# Changes to a minibinder against a Streptomyces transcriptional activator

The target is a transcriptional activator from Streptomyces.

Target sequence: MITRIIDVAHTVATHRTPPGPHHNPSAARQAITTGLEADHTAEILYRAWMRLEAACGNRTGLHTAITRLQHINTTLDCSPEPETTQLINQLLKPTPHGETPHP

Starting binder sequence: SAEIIEALFKRAKEISAKIEKLLEGEASAESRSQILKNIVKLYLVLKRIYFLIETSDLSEKDRKKYQKELEKYQKILEKYEQALLQRLREEAAQ

A model of the two together, with the target as the first chain:
Amino acid sequence: MITRIIDVAHTVATHRTPPGPHHNPSAARQAITTGLEADHTAEILYRAWMRLEAACGNRTGLHTAITRLQHINTTLDCSPEPETTQLINQLLKPTPHGETPHP
Amino acid sequence: SAEIIEALFKRAKEISAKIEKLLEGEASAESRSQILKNIVKLYLVLKRIYFLIETSDLSEKDRKKYQKELEKYQKILEKYEQALLQRLREEAAQ
């Protein structure tokens, strides 16, 4: 059965993630949670969760999202996608002088 | 098993009716969240129907009937997904 439900959930979450005039962190988080009900292993939704928590300045939430994905990957005996590794490194970096943090 | 599949199609019809009502209602962040939630519920029901069609000891006639009905709902689900995406695009353009 082919579905785009994870992509739809990701789109809703991205639309509600700060910054922007339509931001609503609660709605973004709900969209991610709803999408994960469809597929709790969907790595793209964990990336959306990491971006959301980082955008909100919620360092605890960011670490929770990273840890939960690491647990899922360990259980499945999988490595994270390269895009995910790059995102985690980017979001956990100290901000150097003259550079803008990733949103 | 045919009895379970029939009950799941009844549930799919009920969820679809709720999505239709939400799509006709006011455009709000809450209604869009409820639309997504019900789209995921519909998806999960259809996924279970798909699994039961594939694993149940059904007559060939019943299997073809249920596969055809499931295909109808897959198109309906896609329609709801596109409707939600369109509402988000319209909001983003404001």
């Amino acid at each position: 059965m082919i579905t785009r439900i994870i992509d739809v959930a990701h789109t809703v979450a991205t639309h509600r993630t700060p910054p922007g005039p339509h931001h609503n962190p609660s709605a973004a988080r709900q969209a991610i949670t709803t999408g994960l009900e469809a597929d709790h292993t969907a790595e793209i939704l964990y990336r959306a969760w990491m971006r959301l928590e980082a955008a909100c300045g919620n360092r605890t939430g960011l670490h929770t999202a990273i840890t939960r994905l690491q647990h899922i990957n360990t259980t499945l005996d999988c490595s994270p996608e390269p895009e995910t590794t790059q995102l985690i490194n980017q979001l956990l970096k100290p901000t150097p002088h003259g550079e803008t943090p990733h949103p | 098993s045919a009895e379970i599949i029939e009950a799941l199609f009844k549930r799919a019809k009920e969820i679809s009716a709720k999505i239709e009502k939400l799509l006709e209602g006011e455009a709000s962040a809450e209604s869009r969240s409820q639309i997504l939630k019900n789209i995921v519920k519909l998806y999960l029901v259809l996924k279970r129907i798909y699994f039961l069609i594939e694993t149940s000891d059904l007559s060939e006639k019943d299997r073809k009937k249920y596969q055809k009905e499931l295909e109808k709902y897959q198109k309906i689900l896609e329609k709801y997904e596109q409707a939600l995406l369109q509402r988000l695009r319209e909001e983003a353009a404001q």

All structures and binding outcomes described here are computed rather than measured.

## Tyr43→Leu and Ala92→Asn

Tyr43, in binder helix 2, lies against target Met1, Thr3, Ile5 and Ala38, while Ala92, in helix 3, grazes target His15 and His22. With leucine and asparagine in their places, predicted binding worsens sharply. No reliable bound structure emerges. Leucine may cover too little of the ring's broad patch, although either change could be responsible.

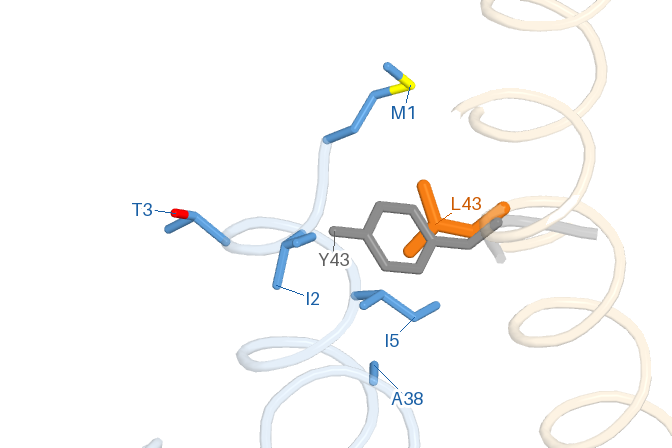
Tyr43→Leu near target Met1, Thr3, Ile5 and Ala38, with the old side chain gray, the new one orange and target residues blue. Dashes in these pictures mark polar contacts in a single prediction; some don't hold up in repeat predictions, and the text doesn't count them.

## Tyr43→Glu and Lys47→Met

Glutamate replaces the same tyrosine, and methionine replaces binder Lys47, which skims target Met1 and Ala38. The prediction for this pair is a large setback. The binder cannot be placed with confidence. A charge on this mostly nonpolar patch is a plausible cause, but it is not tested alone.

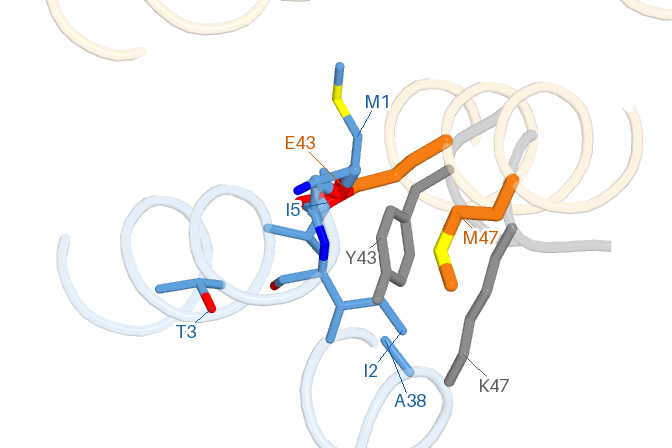
Tyr43→Glu and Lys47→Met near target Met1, Thr3, Ile5 and Ala38.

## Leu36→Lys

Leu36, in binder helix 2, nestles among target Ala9, Val12, Ala31 and Thr34. Against the incumbent, still the starting design, the lysine variant is predicted to bind far more weakly. It has no dependable binding geometry, probably because burying lysine here strips water from its charge without offering an acidic partner.

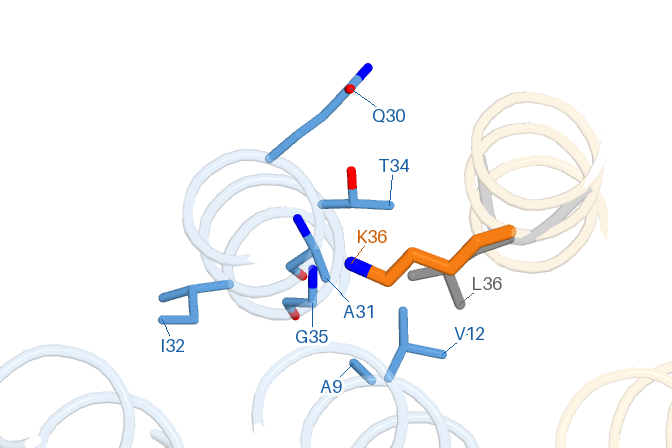
Leu36→Lys, overlaid on the incumbent's pose, among target Ala9, Val12, Ala31 and Thr34.

## Ala29→Ser and Leu88→Phe

Ala29, in binder helix 2, lightly touches target Arg16 and Asn24, and Leu88, in helix 3, rests on target Val12 and His15. With both changed, predicted binding roughly holds, and the incumbent stays.

Binder Ser29 remains peripheral, and Phe88 keeps the leucine's partners, suggesting room for another large hydrophobic group. Binder Ser33 and Glu91 gain hydrogen bonds to target Gln30 and His15, respectively, while binder Leu36 loses its packing against target Val12.

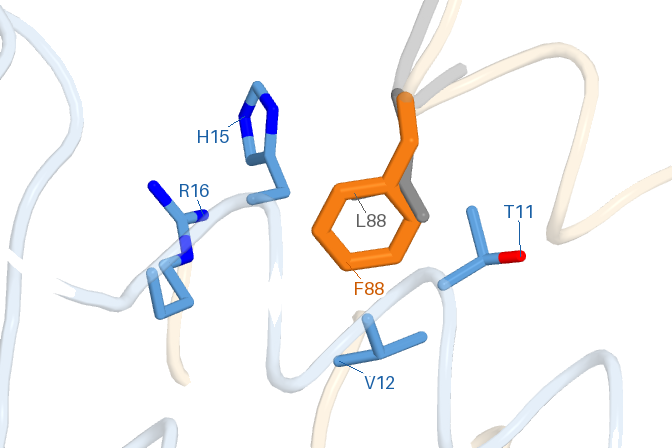
Leu88→Phe beside target Thr11, Val12, His15 and Arg16.

## Leu88→Gly

Glycine at binder position 88 removes the side chain that covers target Val12 and His15. This change amounts to a large predicted setback. No convincing complex forms in the model. Lost packing is a likely reason, and glycine's flexibility may also destabilize helix 3.

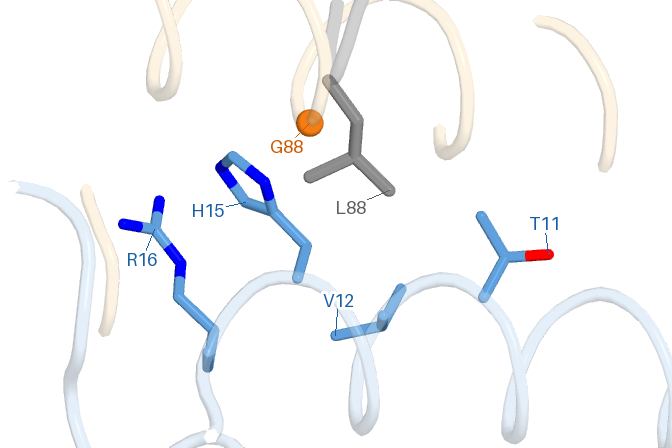
Leu88→Gly beside target Val12 and His15.

## Gln74→Glu and Leu88→Phe

Gln74, in binder helix 3, contacts target Met1. Here it becomes glutamate, while phenylalanine again replaces binder Leu88. Relative to the incumbent, this variant is expected to bind more weakly.

Both positions keep their partners. Gains elsewhere include a salt bridge from binder Glu81 to target Arg4, but binder Leu36 loses packing against target Ala9 and Val12, as does binder Tyr43 against target Thr3. Since Phe88 is tolerated alongside Ser29, the new charge beside target Met1 is the likelier, though unproven, cause.

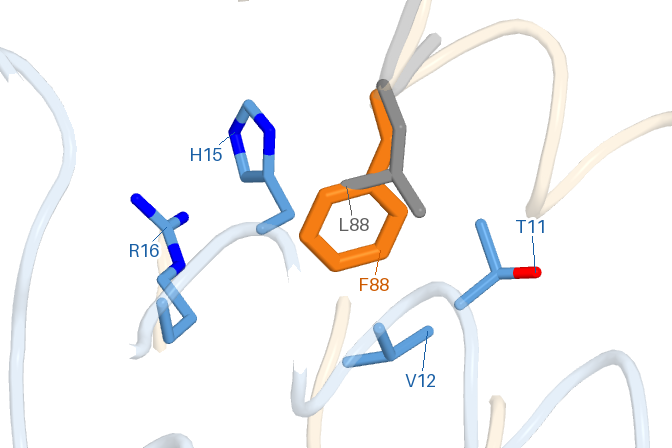
Leu88→Phe near target Val12 and His15.

## Leu46→Ile and Leu88→Arg

Leu46, in binder helix 2, leans on target Met1, and binder Leu88 covers target Val12 and His15. When isoleucine and arginine replace them, modelled binding worsens greatly. The bound arrangement is uncertain. Arginine may be poorly suited to a site near the target's nonpolar Val12 and positive Arg16, though the isoleucine may contribute.

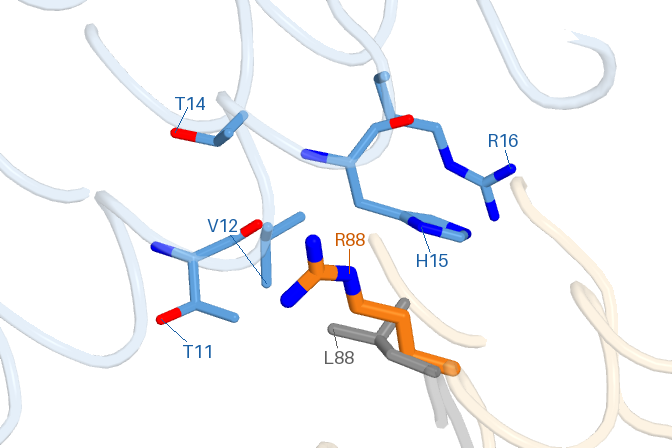
Leu88→Arg, overlaid on the incumbent's pose, near target Val12, His15 and Arg16.

## Leu88→Thr

Threonine puts a smaller, partly polar side chain where binder Leu88 meets target Val12 and His15. The computed result is a setback. Thr88 reaches both partners, but binder Leu36 no longer packs against target Val12. The loss is milder than with glycine, consistent with threonine preserving some nonpolar coverage.

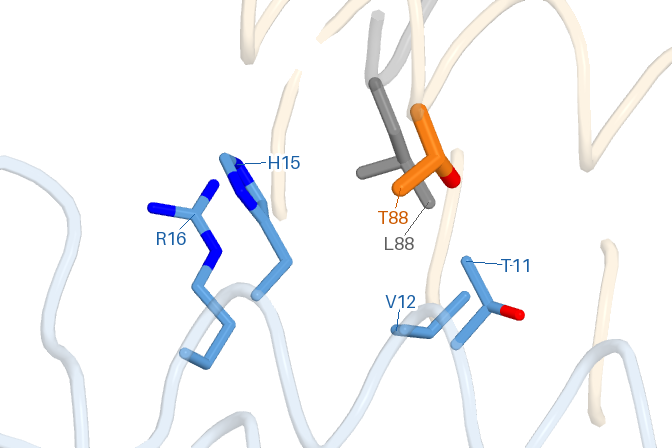
Leu88→Thr beside target Val12 and His15.

## Leu88→His and Glu91→Asn

This variant changes binder Leu88 together with Glu91, a turn along helix 3. The glutamate lies against target His15 and His22, forms a salt bridge with target Arg16, and hydrogen-bonds to His22. Compared with the incumbent, the variant is predicted to bind much more weakly. Its contacts cannot be assigned reliably. Histidine is more polar than leucine and asparagine cannot form a salt bridge, so both may matter.

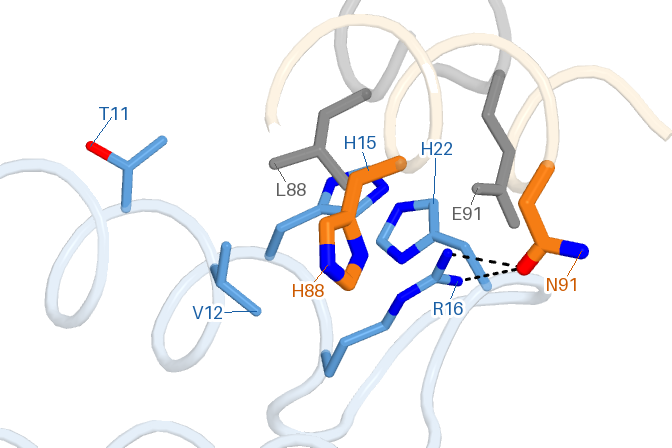
Leu88→His and Glu91→Asn near target Val12, His15, Arg16 and His22.

## Glu78→Asp and Leu85→Ala

In binder helix 3, Glu78 has no persistent target contact, whereas Leu85 sits on target Val8 and Thr11. With both shortened, predicted binding deteriorates steeply. The model settles on no clear complex. Loss of the leucine's hydrophobic bulk is the more obvious explanation, but the changes are not separated.

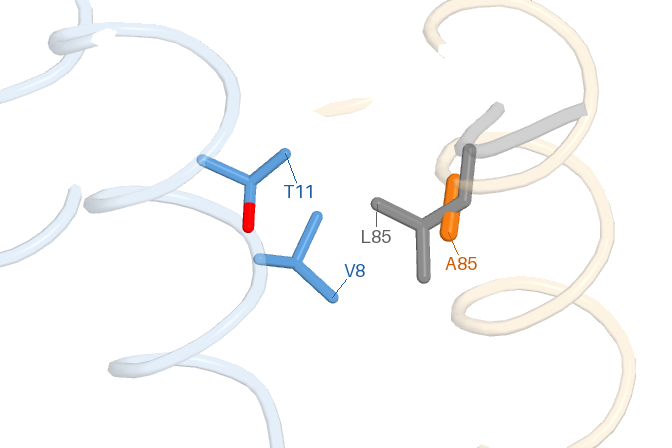
Leu85→Ala beside target Val8 and Thr11.

## Ala92→Leu

Ala92, near the binder's C-terminus, only brushes target His15 and His22. Enlarging it to leucine brings a major predicted setback. No trustworthy pose remains to explain why. Space beside the histidines may be limited, which would also fit the earlier loss in the variant containing Asn92.

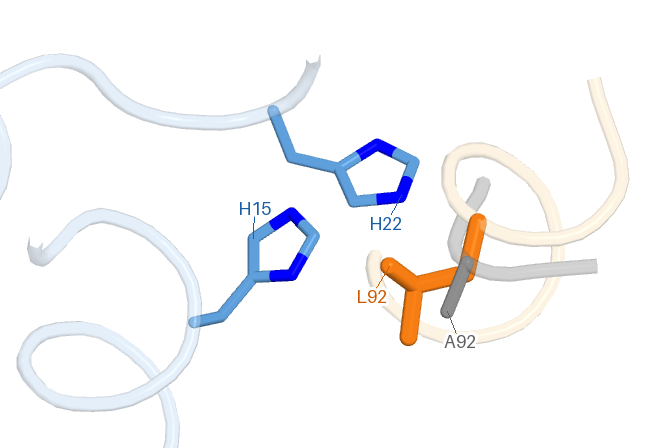
Ala92→Leu beside target His15 and His22.

## Glu91→Asp

Aspartate keeps the charge of binder Glu91 but shortens its reach toward target His15, Arg16 and His22 by one carbon. Set against the incumbent, the variant is modelled as binding far more weakly.

Asp91 retains the salt bridge to target Arg16 and hydrogen-bonds to His15, but loses the packing against both histidines and the hydrogen bonds to His22. Gains elsewhere, including binder Leu84 against target Val8, do not compensate. Length therefore appears to matter even when charge is preserved.

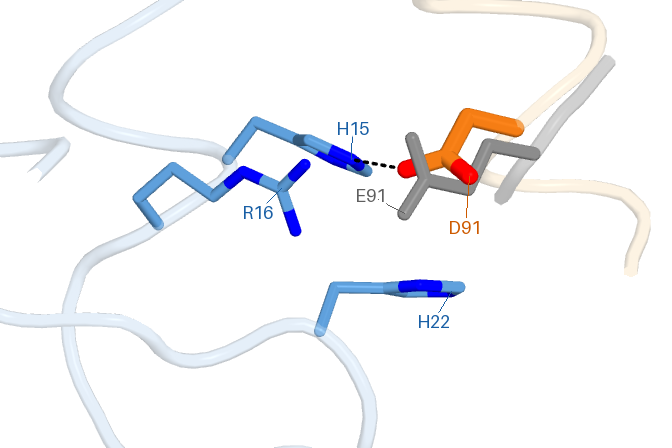
Glu91→Asp beside target His15, Arg16 and His22.

## Leu44→Arg and Leu88→Lys

Leu44, in binder helix 2, grazes target Glu37 and Ala38, while binder Leu88 rests on target Val12 and His15. With both made positive, predicted binding worsens severely. The binder's placement is unresolved. Lysine may suit position 88 poorly, as suspected for arginine, but its effect is not isolated.

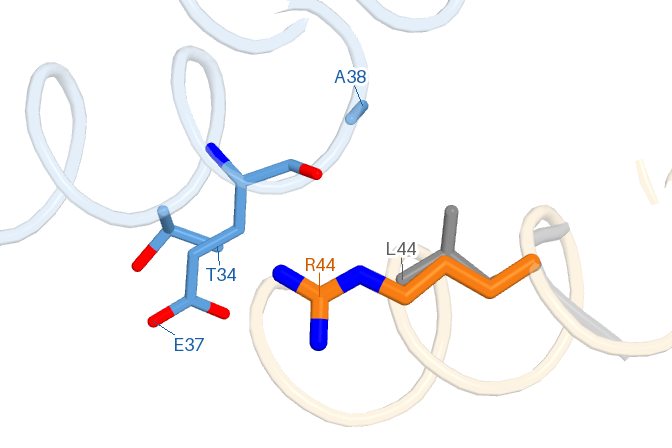
Leu44→Arg, overlaid on the incumbent's pose, near target Thr34, Glu37 and Ala38.

## Leu44→Met and Glu91→Asp

Methionine replaces the binder's peripheral Leu44, and aspartate again replaces the glutamate facing target His15, Arg16 and His22. In summary, the pair is a large computed setback. No credible bound structure results. Glu91→Asp alone causes a large loss, so little can be inferred about the methionine.

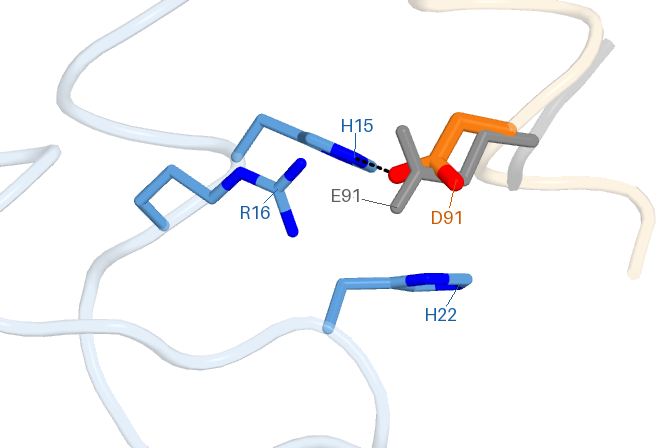
Glu91→Asp near target His15, Arg16 and His22.

## Ile39→Leu

Ile39, in binder helix 2, presses against target Ile5. The leucine variant is predicted to bind more tightly than the incumbent and replaces it. Leu39 has the same partner, so the contacts do not explain the gain. Its different branching may fit better, and leucine generally favors helices more than isoleucine does.

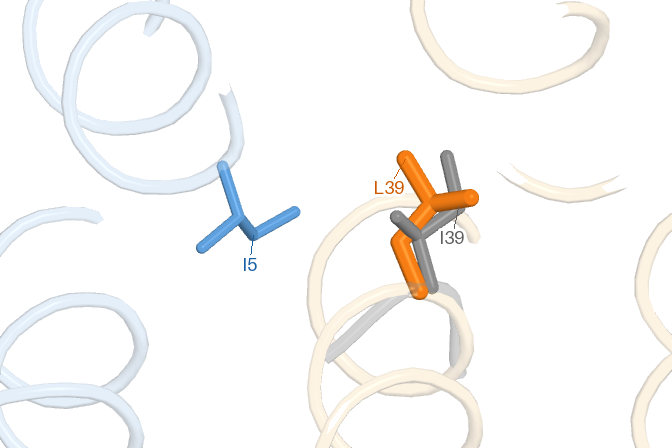
Ile39→Leu beside target Ile5.

## Leu46→Ile and Leu88→Asn

In the binder now carrying Leu39, isoleucine replaces Leu46 against target Met1, and asparagine replaces Leu88 against target Val12 and His15. Expected binding falls sharply. The complex is too uncertain to interpret. A small polar residue at position 88 plausibly sacrifices hydrophobic packing, although Leu46→Ile could share the blame.

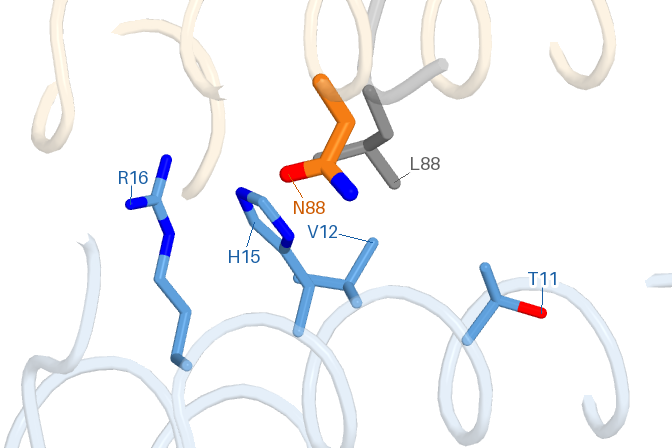
Leu88→Asn beside target Val12 and His15.

## Leu84→Asn and Leu85→Ala

In binder helix 3, Leu84 makes glancing contact with target Val8 and Val12, and Leu85 covers target Val8 and Thr11. Replacing both is a severe predicted setback. No well-defined pose is found. Both variants containing Ala85 fare badly, which suggests a need for bulk there, though each carries a second change.

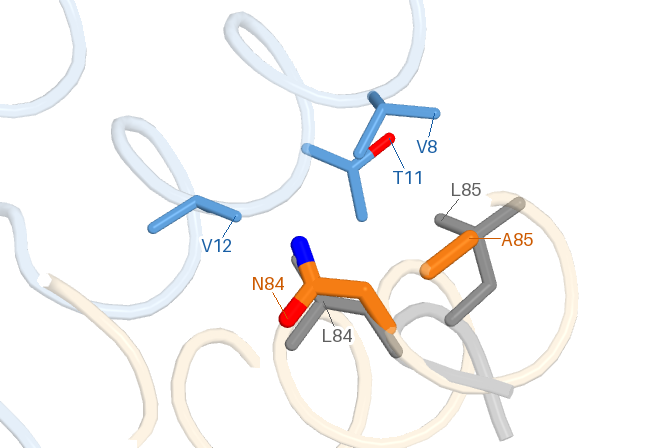
Leu84→Asn and Leu85→Ala, overlaid on the incumbent's pose, near target Val8, Thr11 and Val12.

## Ser16→Ala and Lys37→Gln

Ser16, in binder helix 1, has no lasting target contact, and Lys37, in helix 2, skims target Gln30 and Thr34. Relative to the incumbent, the variant is computed to bind more tightly, and both changes carry forward.

Binder Ala16 stays off the interface and Gln37 only brushes target Thr34, so the contacts offer little explanation. Alanine may stabilize helix 1, or a neutral residue may suit the interface edge better.

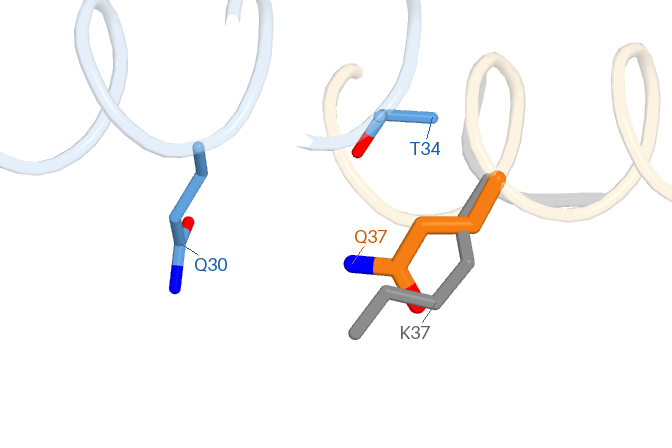
Lys37→Gln near target Gln30 and Thr34.

## Arg32→Asn and Ser33→Asn

In the incumbent's helix 2, Arg32 lightly touches target Arg16, and Ser33 hydrogen-bonds to target Gln30. With asparagine at both positions, predicted binding improves, and the variant becomes the incumbent.

Binder Asn32 still grazes target Arg16, without presenting a like charge. Binder Asn33 keeps the hydrogen bond to target Gln30, packs against it, and adds a hydrogen bond to the backbone of target Ala27. Binder Ala29 and Leu84 settle against target Arg16 and Val12, respectively, while binder Glu91 loses part of its hydrogen bonding to target His22. Reduced repulsion and the added polar contact could each contribute.

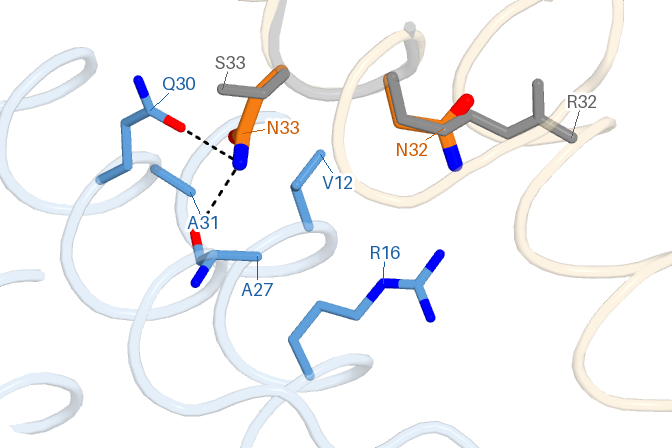
Arg32→Asn and Ser33→Asn near target Arg16, Ala27 and Gln30.

## The resulting design

The best design carries Ser16→Ala, Arg32→Asn, Ser33→Asn, Lys37→Gln and Ile39→Leu. It is predicted to bind far better than the starting design, with a confidently modelled interface.

Final binder sequence: SAEIIEALFKRAKEIAAKIEKLLEGEASAESNNQILQNLVKLYLVLKRIYFLIETSDLSEKDRKKYQKELEKYQKILEKYEQALLQRLREEAAQ

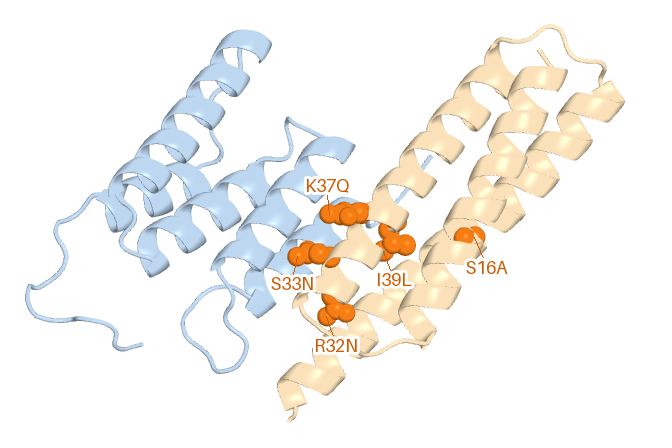
The whole final complex, with the target pale blue, the binder pale orange and side chains that differ from the start as orange spheres.

## What the target wants from a binder

The predictions favor a largely hydrophobic face on binder helices 2 and 3. On helix 2, Leu36, Leu39 and Val40 cover target Ile5, Ala9, Val12, Ala31, Thr34 and Ala38, with leucine preferred to isoleucine at position 39. Binder Tyr43 and Leu46 cover target Met1. On helix 3, Leu84, Leu85 and Leu88 cover target Val8, Thr11, Val12 and His15. Position 88 does best with a large nonpolar side chain, while the case for keeping binder Tyr43, Leu46, Leu84 and Leu85 rests on paired changes.

Around this face, the predictions favor polar residues with the right reach. Glutamate at binder position 91 spans target His15, Arg16 and His22, and asparagine at 33 engages target Ala27 and Gln30. Neutral amides at 32 and 37 accompany gains, although their effects, like that of Asn33, are not isolated.

The predictions disfavor lysine at binder position 36, small side chains at 88, a shortened acid at 91 and added bulk at 92. Paired changes also argue against polar or charged residues at 88, removing the ring at 43 and trimming the leucine at 85.